Designing a minibinder against a GntR family transcriptional regulator

A phenylalanine, lying beside an isoleucine, a leucine and an alanine on one helix, is the most distinctive residue of this site on a GntR family transcriptional regulator from Rhodobacterales. Charged and polar side chains surround this hydrophobic strip.

Target sequence: MSEPSIKPAAIAEIIAEEIIRGDIAQGARLGQDHIAERFNCSHVPVREALQRLVQMELATFIPKRGVRAFSLSDADQDDILEMRLALEPMALTKAVANFTPEDMQQMEIFRLACDNAKDPISWEKANRQFHLEILKPCARPLLLGRIEQLQRLSAQRFHARWRETWRSTSDKDHVAILHAMERREDKTAATILRRHLSRG

Starting binder, 88 residues: MSEKAKKVKKVLEEFLKSRDLKELWKELEKVLGEDEPSEEVKRLFEKYVKKYDAEEIVDAILEYMEVYGLDFVFALLYALYEVSRKKR

Co-folded model of the target and the binder:
């Protein structure tokens, strides 16, 4: 095993989460020199990582100003929620028809990760994954890709508004959603999900 | 690697030799204290080590703890997910 050069995808993922958490301020410059020094690498993987962030819509290239972290207004966050409320219950209905026992086990992994989280950052990452995993059996790659991006952007609101009031507690809606799915009750699962998302 | 992570690593390596689940949880309880997994998490781990390669699961747990800094329960759950996903 050689000493690895850090991969562009890893740089991008680390920075993406820092943007979402607010550790990197909205609109902040993502400088190549600074990032290369931070990760002790050349500029090549850094440029590729920044391209990935732009493709993920977490950064924007602005002529003469370089690459800057994405900035979301309250109105943008309201739009994100409206889109999630339109898309995710529909995807869930399709997933309820298609999931396998193996799919259910993967959903249960992230329900447990949420329940066992001891800090809000770990909780939010697990919660994000839970909400994606319950939809994956809908088997609609374009739909899932867009939903995943909306879910990622929604995480910014959690970190900006709700993180400081977060408490470690079991999420009864996650249990109820999985119970409804296990019984193949698609309308019940969708109704619970819609209610759950509206609280956030 | 933290002192807790070193102790967890030793316990997991012994589990790979013995495959004794009861002893695994007994020894992990001593190391983890309040961070001990719930019974639901333990049952899930036990199900996965019977279905998938236990060495791959343990290696993934240790990677998540050592490289990504996850606590044991998170590292365990993410490892189960990763190993099962590779089979698909």
């Amino acid at each position: 095993m050689s000493e690895p050069s850090i991969k562009p995808a890893a740089i991008a993922e680390i920075i993406a989460e820092e943007i979402i958490r607010g550790d990197i301020a909205q609109g902040a410059r993502l400088g190549q020199d600074h990032i290369a020094e931070r990760f002790n690498c050349s500029h090549v993987p850094v440029r590729e990582a920044l391209q990935r962030l732009v493709q993920m819509e977490l950064a924007t290239f602005i002529p003469k100003r370089g690459v800057r972290a994405f900035s979301l207004s309250d109105a943008d966050q309201d739009d994100i929620l409206e889109m999630r409320l339109a898309l995710e219950p529909m995807a869930l209905t399709k997933a309820v028809a298609n999931f396998t026992p193996e799919d259910m086990q993967q959903m249960e992994i992230f329900r447990l990760a949420c329940d066992n989280a001891k800090d809000p950052i770990s909780w939010e990452k697990a919660n994000r994954q839970f909400h994606l995993e319950i939809l994956k059996p809908c088997a609609r790659p374009l739909l899932l890709g867009r939903i995943e991006q909306l879910q990622r952007l929604s995480a910014q609101r959690f970190h900006a508004r709700w993180r400081e009031t977060w408490r470690s507690t079991s999420d009864k809606d996650h249990v109820a959603i999985l119970h409804a799915m296990e019984r193949r009750e698609d309308k019940t699962a969708a109704t619970i999900l819609r209610r759950h998302l509206s609280r956030g | 690697m933290s002192e807790k992570a070193k102790k967890v690593k030793k316990v997991l390596e012994e589990f790979l030799k013995s495959r004794d689940l009861k002893e695994l949880w007994k020894e992990l309880e001593k190391v983890l204290g309040e961070d001990e997994p719930s019974e639901e998490v333990k049952r899930l781990f036990e199900k996965y080590v019977k279905k998938y390669d236990a060495e791959e699961i343990v290696d993934a747990i240790l990677e998540y703890m050592e490289v990504y800094g996850l606590d044991f329960v998170f590292a365990l759950l993410y490892a189960l997910y990763e190993v099962s996903r590779k089979k698909r």

None of these binders has been made or assayed, so every structure and binding effect here is a prediction.

At the start, the binder's fifth helix lays V73, F74, L77, Y78 and Y81 across the site, covering target I109, F110, L112, A113 and their neighbours. Binder E40, K51 and R88 form salt bridges with target R111, E102 and D103, respectively. Each candidate is made from, and compared with, the best design so far, called the parent sequence.

1. With S38N and Y48F, the candidate outperforms the starting binder in silico. Position 38, in a loop, only grazes target N116 as either serine or asparagine. In the third helix, Y48 has little contact with target Q105 and I109, whereas F48 rests against both. Removing the hydroxyl may let the ring settle closer to the isoleucine, although neither mutation is tried alone. Both enter the parent sequence.

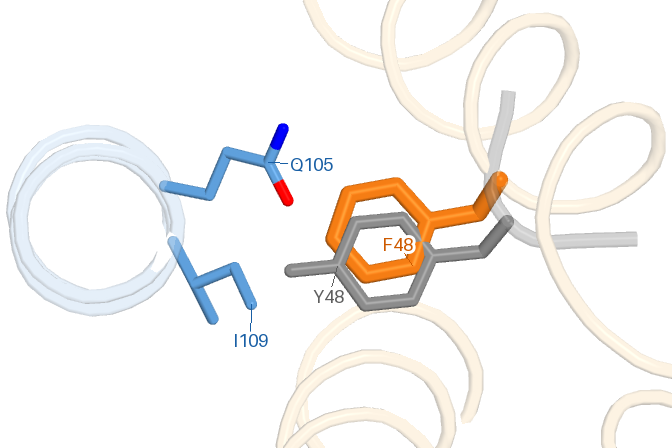
Y48F beside target Q105 and I109, with the old side chain in gray, the new one in orange and the target's residues in blue. These views use one predicted model apiece and draw its polar contacts as dashes; the discussion ignores those that don't recur across predictions.

2. F48Y, D71Q and L77I together send computed binding sharply down. No reliable complex emerges, so the new contacts are unknown. In the parent, F48 meets target Q105 and I109, loop residue D71 skims K118, and L77 covers I109, L112 and A113. Isoleucine branches close to the backbone and may fit that strip less well than leucine, but any of the three mutations could contribute. None is kept.

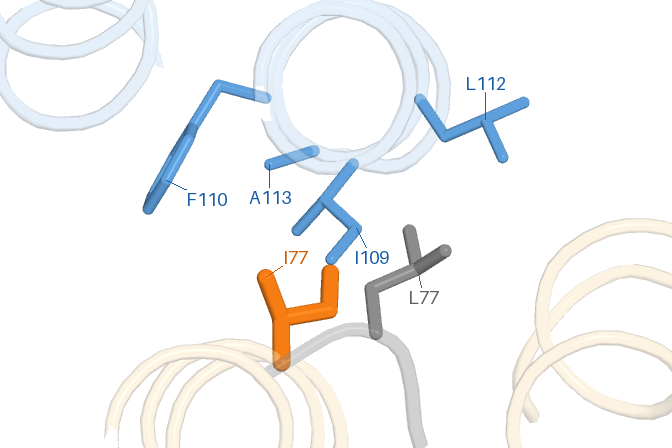
L77I with target I109, F110, L112 and A113.

3. The single mutation Y81I is predicted to bind far more weakly. The parent's tyrosine lies against target Q106, I109, F110 and E133 and hydrogen-bonds to E133; with isoleucine, the binder's placement becomes uncertain. Isoleucine is hydrophobic but lacks the broad ring and hydroxyl, which suggests that this spot needs a side chain able to span both the nonpolar strip and its polar edge. Y81 stays.

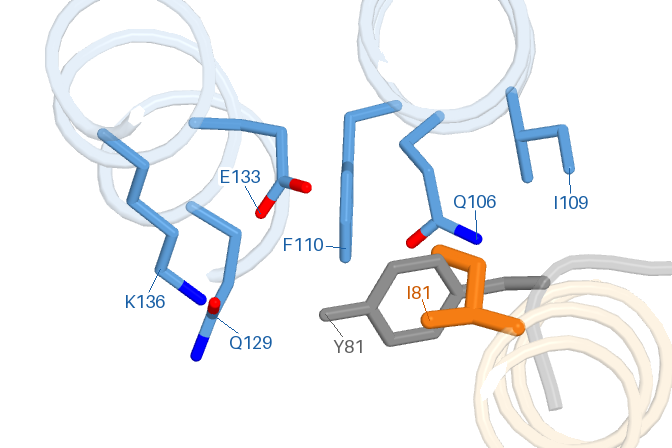
Y81I with target Q106, I109, F110, E133 and K136.

4. When F74D is paired with Y81K, predicted affinity falls steeply. The mutations remove the ring against target A113, A117 and S122 as well as the ring against I109 and F110, and no dependable binding position is found. Lysine could in principle pair with target E133, but burying charges on these largely nonpolar surfaces is probably costly. The two effects cannot be separated, and both mutations are dropped.

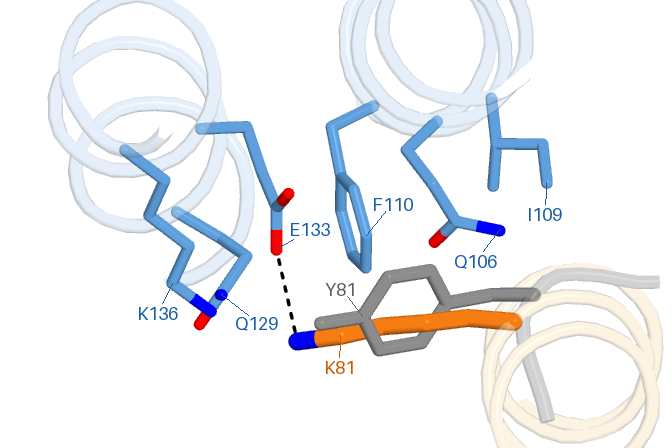
Y81K with target Q106, I109, F110, E133 and K136.

5. F74Q on its own improves the modelled interface greatly. Phenylalanine sits against target A113, A117 and S122. Glutamine keeps the contact with A113 and adds a hydrogen bond to its backbone. Near the end of a helix, backbone carbonyls often lack partners, so an amide that reaches one plausibly offers more than a hydrophobic ring does. Q74 joins the parent sequence.

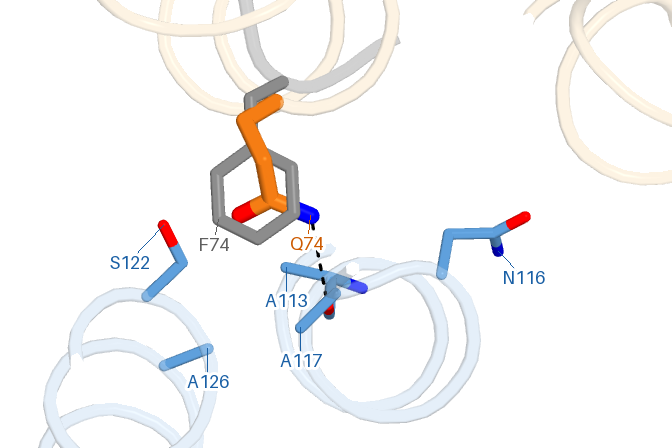
F74Q with target A113, N116, A117, S122 and A126.

6. Combining Q74N, Y81V and K87H gives a candidate that badly underperforms in silico. N74 loses the backbone hydrogen bond and only brushes target A113 and its neighbours. V81 still meets Q106, I109 and F110 but gives up the tyrosine's hydrogen bonds to E133 and K136. Position 87 makes no lasting contact either way. Binder R85 gains a salt bridge to target E133 and a hydrogen bond to Q106, while binder F48 loses I109. The shortened side chains at 74 and 81 are the likely causes, and the parent is retained.

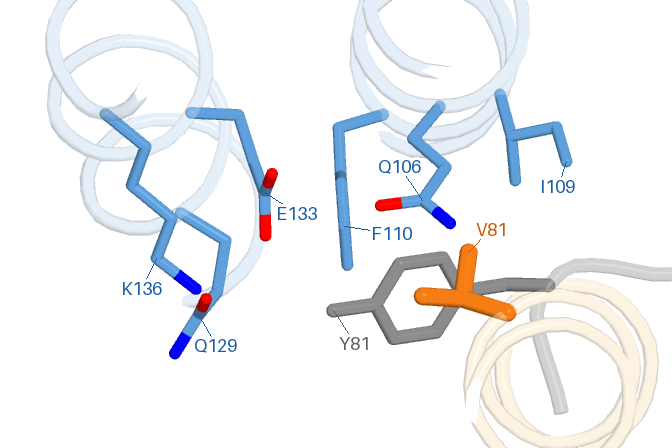
Y81V with target Q106, I109, F110, E133 and K136.

7. Predicted affinity falls with L80Y. Leucine, in the fifth helix, only grazes target I109, while tyrosine presses against Q105 and I109 and hydrogen-bonds to Q105. However, binder F48 loses those same residues, so the new ring seems to displace an existing contact. Farther away, target K118 trades its salt bridge with binder D35 for a hydrogen bond to the backbone of binder E34. L80 remains.

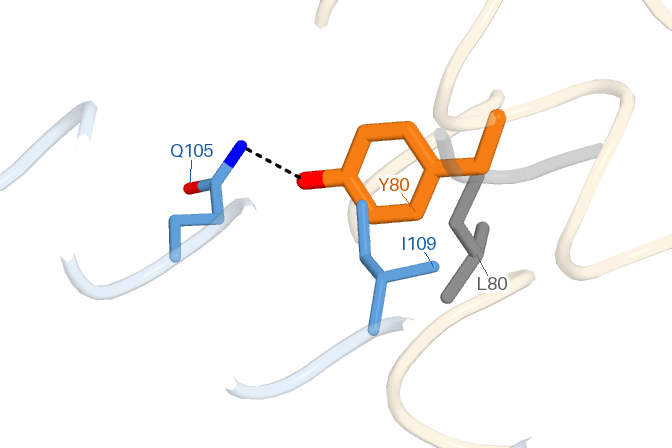
L80Y with target Q105 and I109.

8. Q74N, this time alone, makes the modelled interface deteriorate severely. Glutamine's packing and backbone hydrogen bond at target A113 give way to faint contacts with A113, N116 and A117. The amide is the same but the side chain is one methylene shorter, so reach appears to be what matters. This mutation could by itself account for a loss as large as that of candidate 6. Q74 is kept.

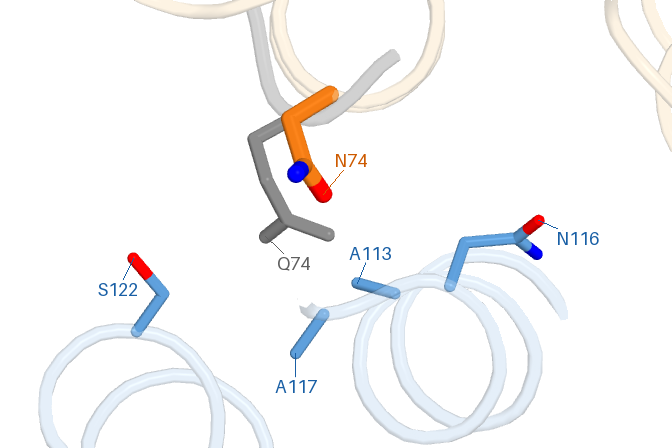
Q74N with target A113, N116, A117 and S122.

9. For F48Y, L77M and Y78N together, computed binding goes down. Y48 keeps target I109 but lets go of Q105, and M77 covers I109, L112 and A113 as leucine does. N78 exchanges the ring's contact with F110 for a hydrogen bond to Q129. Binder N38 gains a hydrogen bond to target N116 and binder Y68 reaches target A10 and E13, but the K51 salt bridge and Q74's packing against A113 disappear. Uncovering F110 may be part of the cost, though no mutation is isolated. All three are discarded.

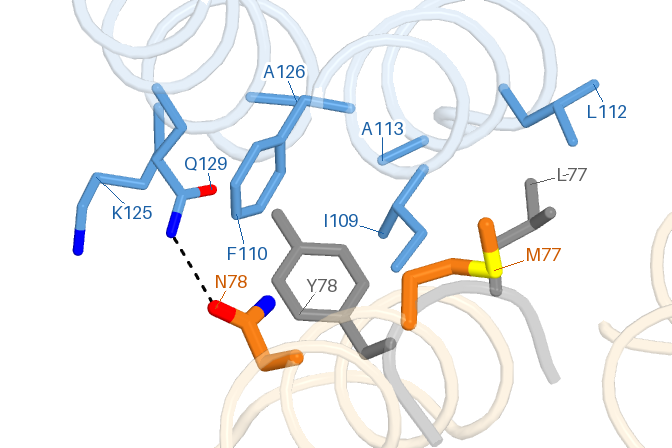
L77M and Y78N with target I109, F110, L112, A113 and Q129.

10. The candidate carrying Y78R and R85F is predicted to bind much more weakly. Arginine makes only glancing contact with target F110, where tyrosine sits firmly. Position 85 just skims Q106 before and after, and binder K51 loses its salt bridge to target E102. As in candidate 9, replacing Y78 accompanies a loss, which hints that F110 prefers an aromatic neighbour. The parent is unchanged.

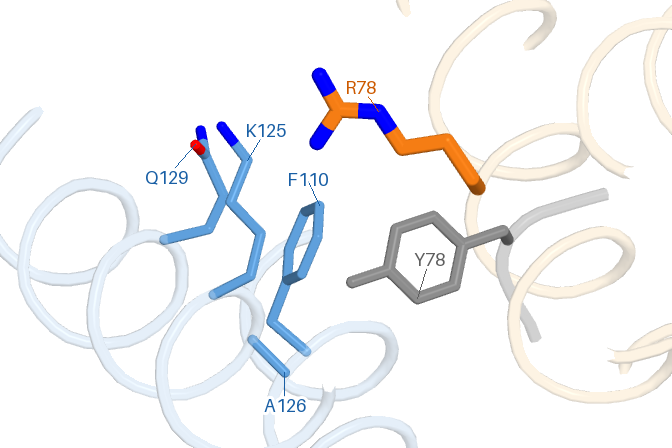
Y78R with target F110, K125, A126 and Q129.

11. Q74N with S84A and R85Q underperforms the parent in silico. N74 now hydrogen-bonds to the backbone of target N116 in place of A113. A84 lacks the hydroxyl that serine uses to bond with Q106, and position 85 stays marginal. The drop is smaller than with Q74N alone, perhaps because asparagine finds a substitute partner, but it still seems unable to match glutamine's hold on A113. Nothing is carried forward.

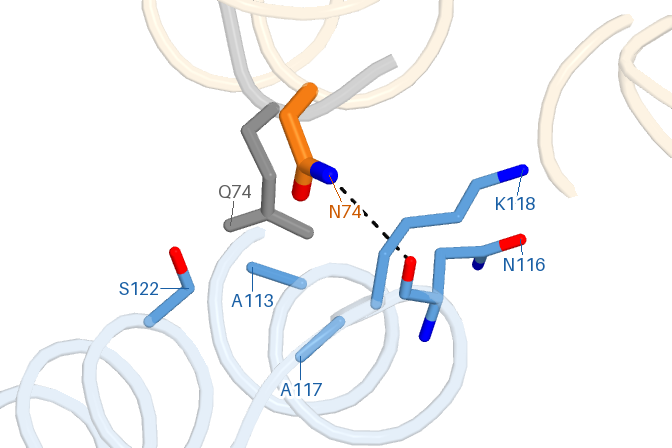
Q74N with target A113, N116, A117, K118 and S122.

12. With V8A, K47E and L70D, predicted affinity rises. Position 8 in the first helix and position 70 in a loop have no persistent target contact, and position 47 in the third helix only brushes target Q105 as either residue. The contacts do not explain the gain. The added negative charge or a subtle change in the binder's fold might contribute. All three mutations pass into the parent sequence.

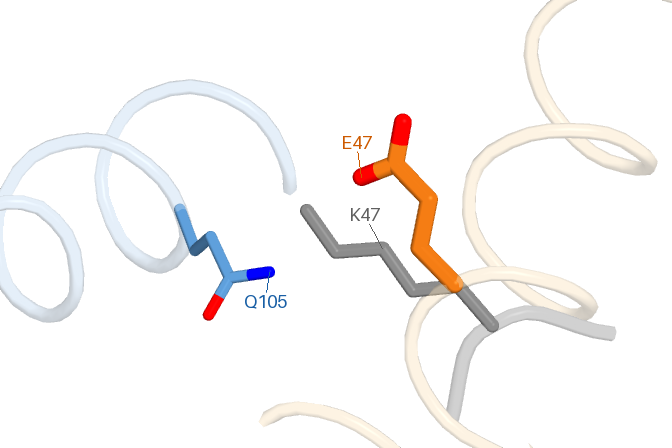
K47E beside target Q105.

13. D35N leaves computed binding essentially unchanged. This loop residue's salt bridge with target K118 becomes a hydrogen bond to the same lysine, suggesting that a neutral polar partner serves about as well as a charged one here. The parent keeps D35.

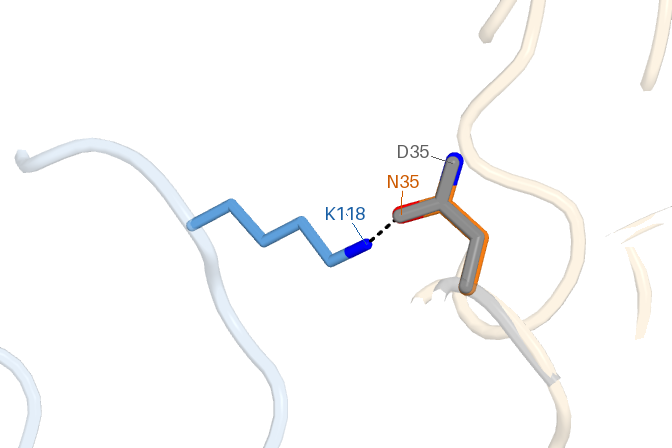
D35N beside target K118.

14. After L77F and S84K, the modelled interface deteriorates sharply. F77 extends leucine's contacts with target L112 and A113 to I109 and N116. K84 replaces serine's hydrogen bond to Q106 with one to Q105 and lies along E102, Q105 and Q106. Binder E34 and N38 gain hydrogen bonds, but binder E40 loses its salt bridge to R111, L44 loses I109, and Q74 no longer nestles against A113. Binder D71 also nears the like-charged target D119. The bulkier side chains may push the binder out of its seat, and neither is kept.

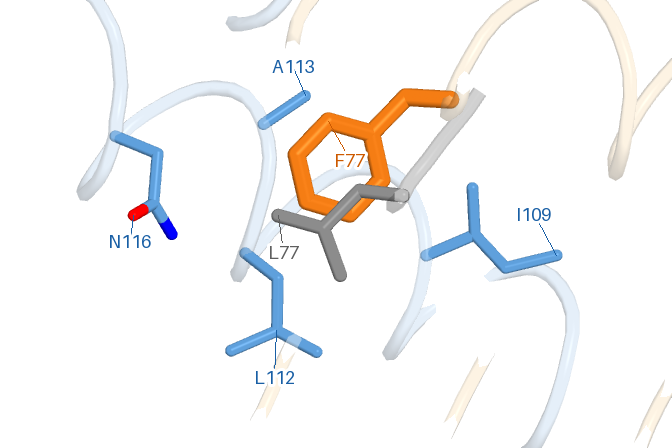
L77F with target I109, L112, A113 and N116.

15. D71Y is predicted to bind more weakly. Aspartate only skims target K118, whereas tyrosine hydrogen-bonds to D119, and binder N38 gains a hydrogen bond to target N116. These additions do not explain the decline; aspartate may help shape its loop or complement the nearby lysine. D71 stays.

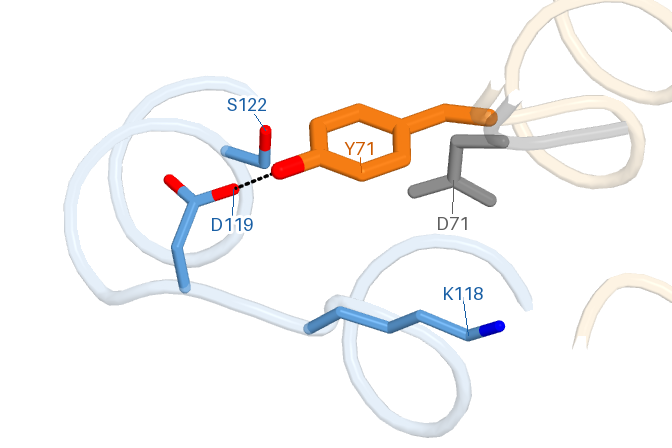
D71Y with target K118, D119 and S122.

The best design is candidate 12, which carries V8A, S38N, K47E, Y48F, L70D and F74Q. It far outperforms the starting binder in silico, and its interface is predicted with confidence.

Final sequence: MSEKAKKAKKVLEEFLKSRDLKELWKELEKVLGEDEPNEEVKRLFEEFVKKYDAEEIVDAILEYMEVYGDDFVQALLYALYEVSRKKR

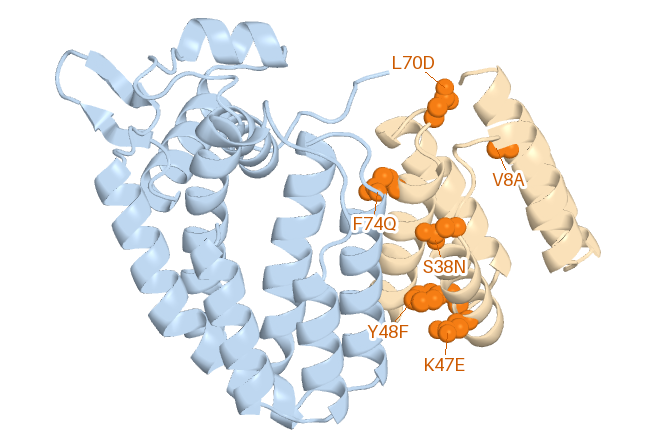
The final complex, with the target in pale blue, the binder in pale orange and the side chains that differ from the start as orange spheres.

For this target, the predictions favor hydrophobic cover over the central strip and polar groups that reach its edges. The clearest preferences are glutamine at binder position 74, long enough to bond with the backbone of target A113, and tyrosine at 81, covering I109 and F110 while bonding to E133 and K136. With less direct support, they favor leucine at 77 against L112 and A113, an aromatic ring at 78 against F110, and phenylalanine at 48 beside Q105 and I109. Around the rim, the best design pairs binder E40, K51 and R88 with target R111, E102 and D103, and S84 with Q106, while position 35 accepts aspartate or asparagine opposite K118.

The predictions argue against shortening the side chain at 74, removing the ring at 81, placing tyrosine at 71, or adding bulk at 80 and probably at 77 or 84. Several candidates gain hydrogen bonds and still lose predicted affinity, so a new contact is worth little if it comes at the expense of the existing fit.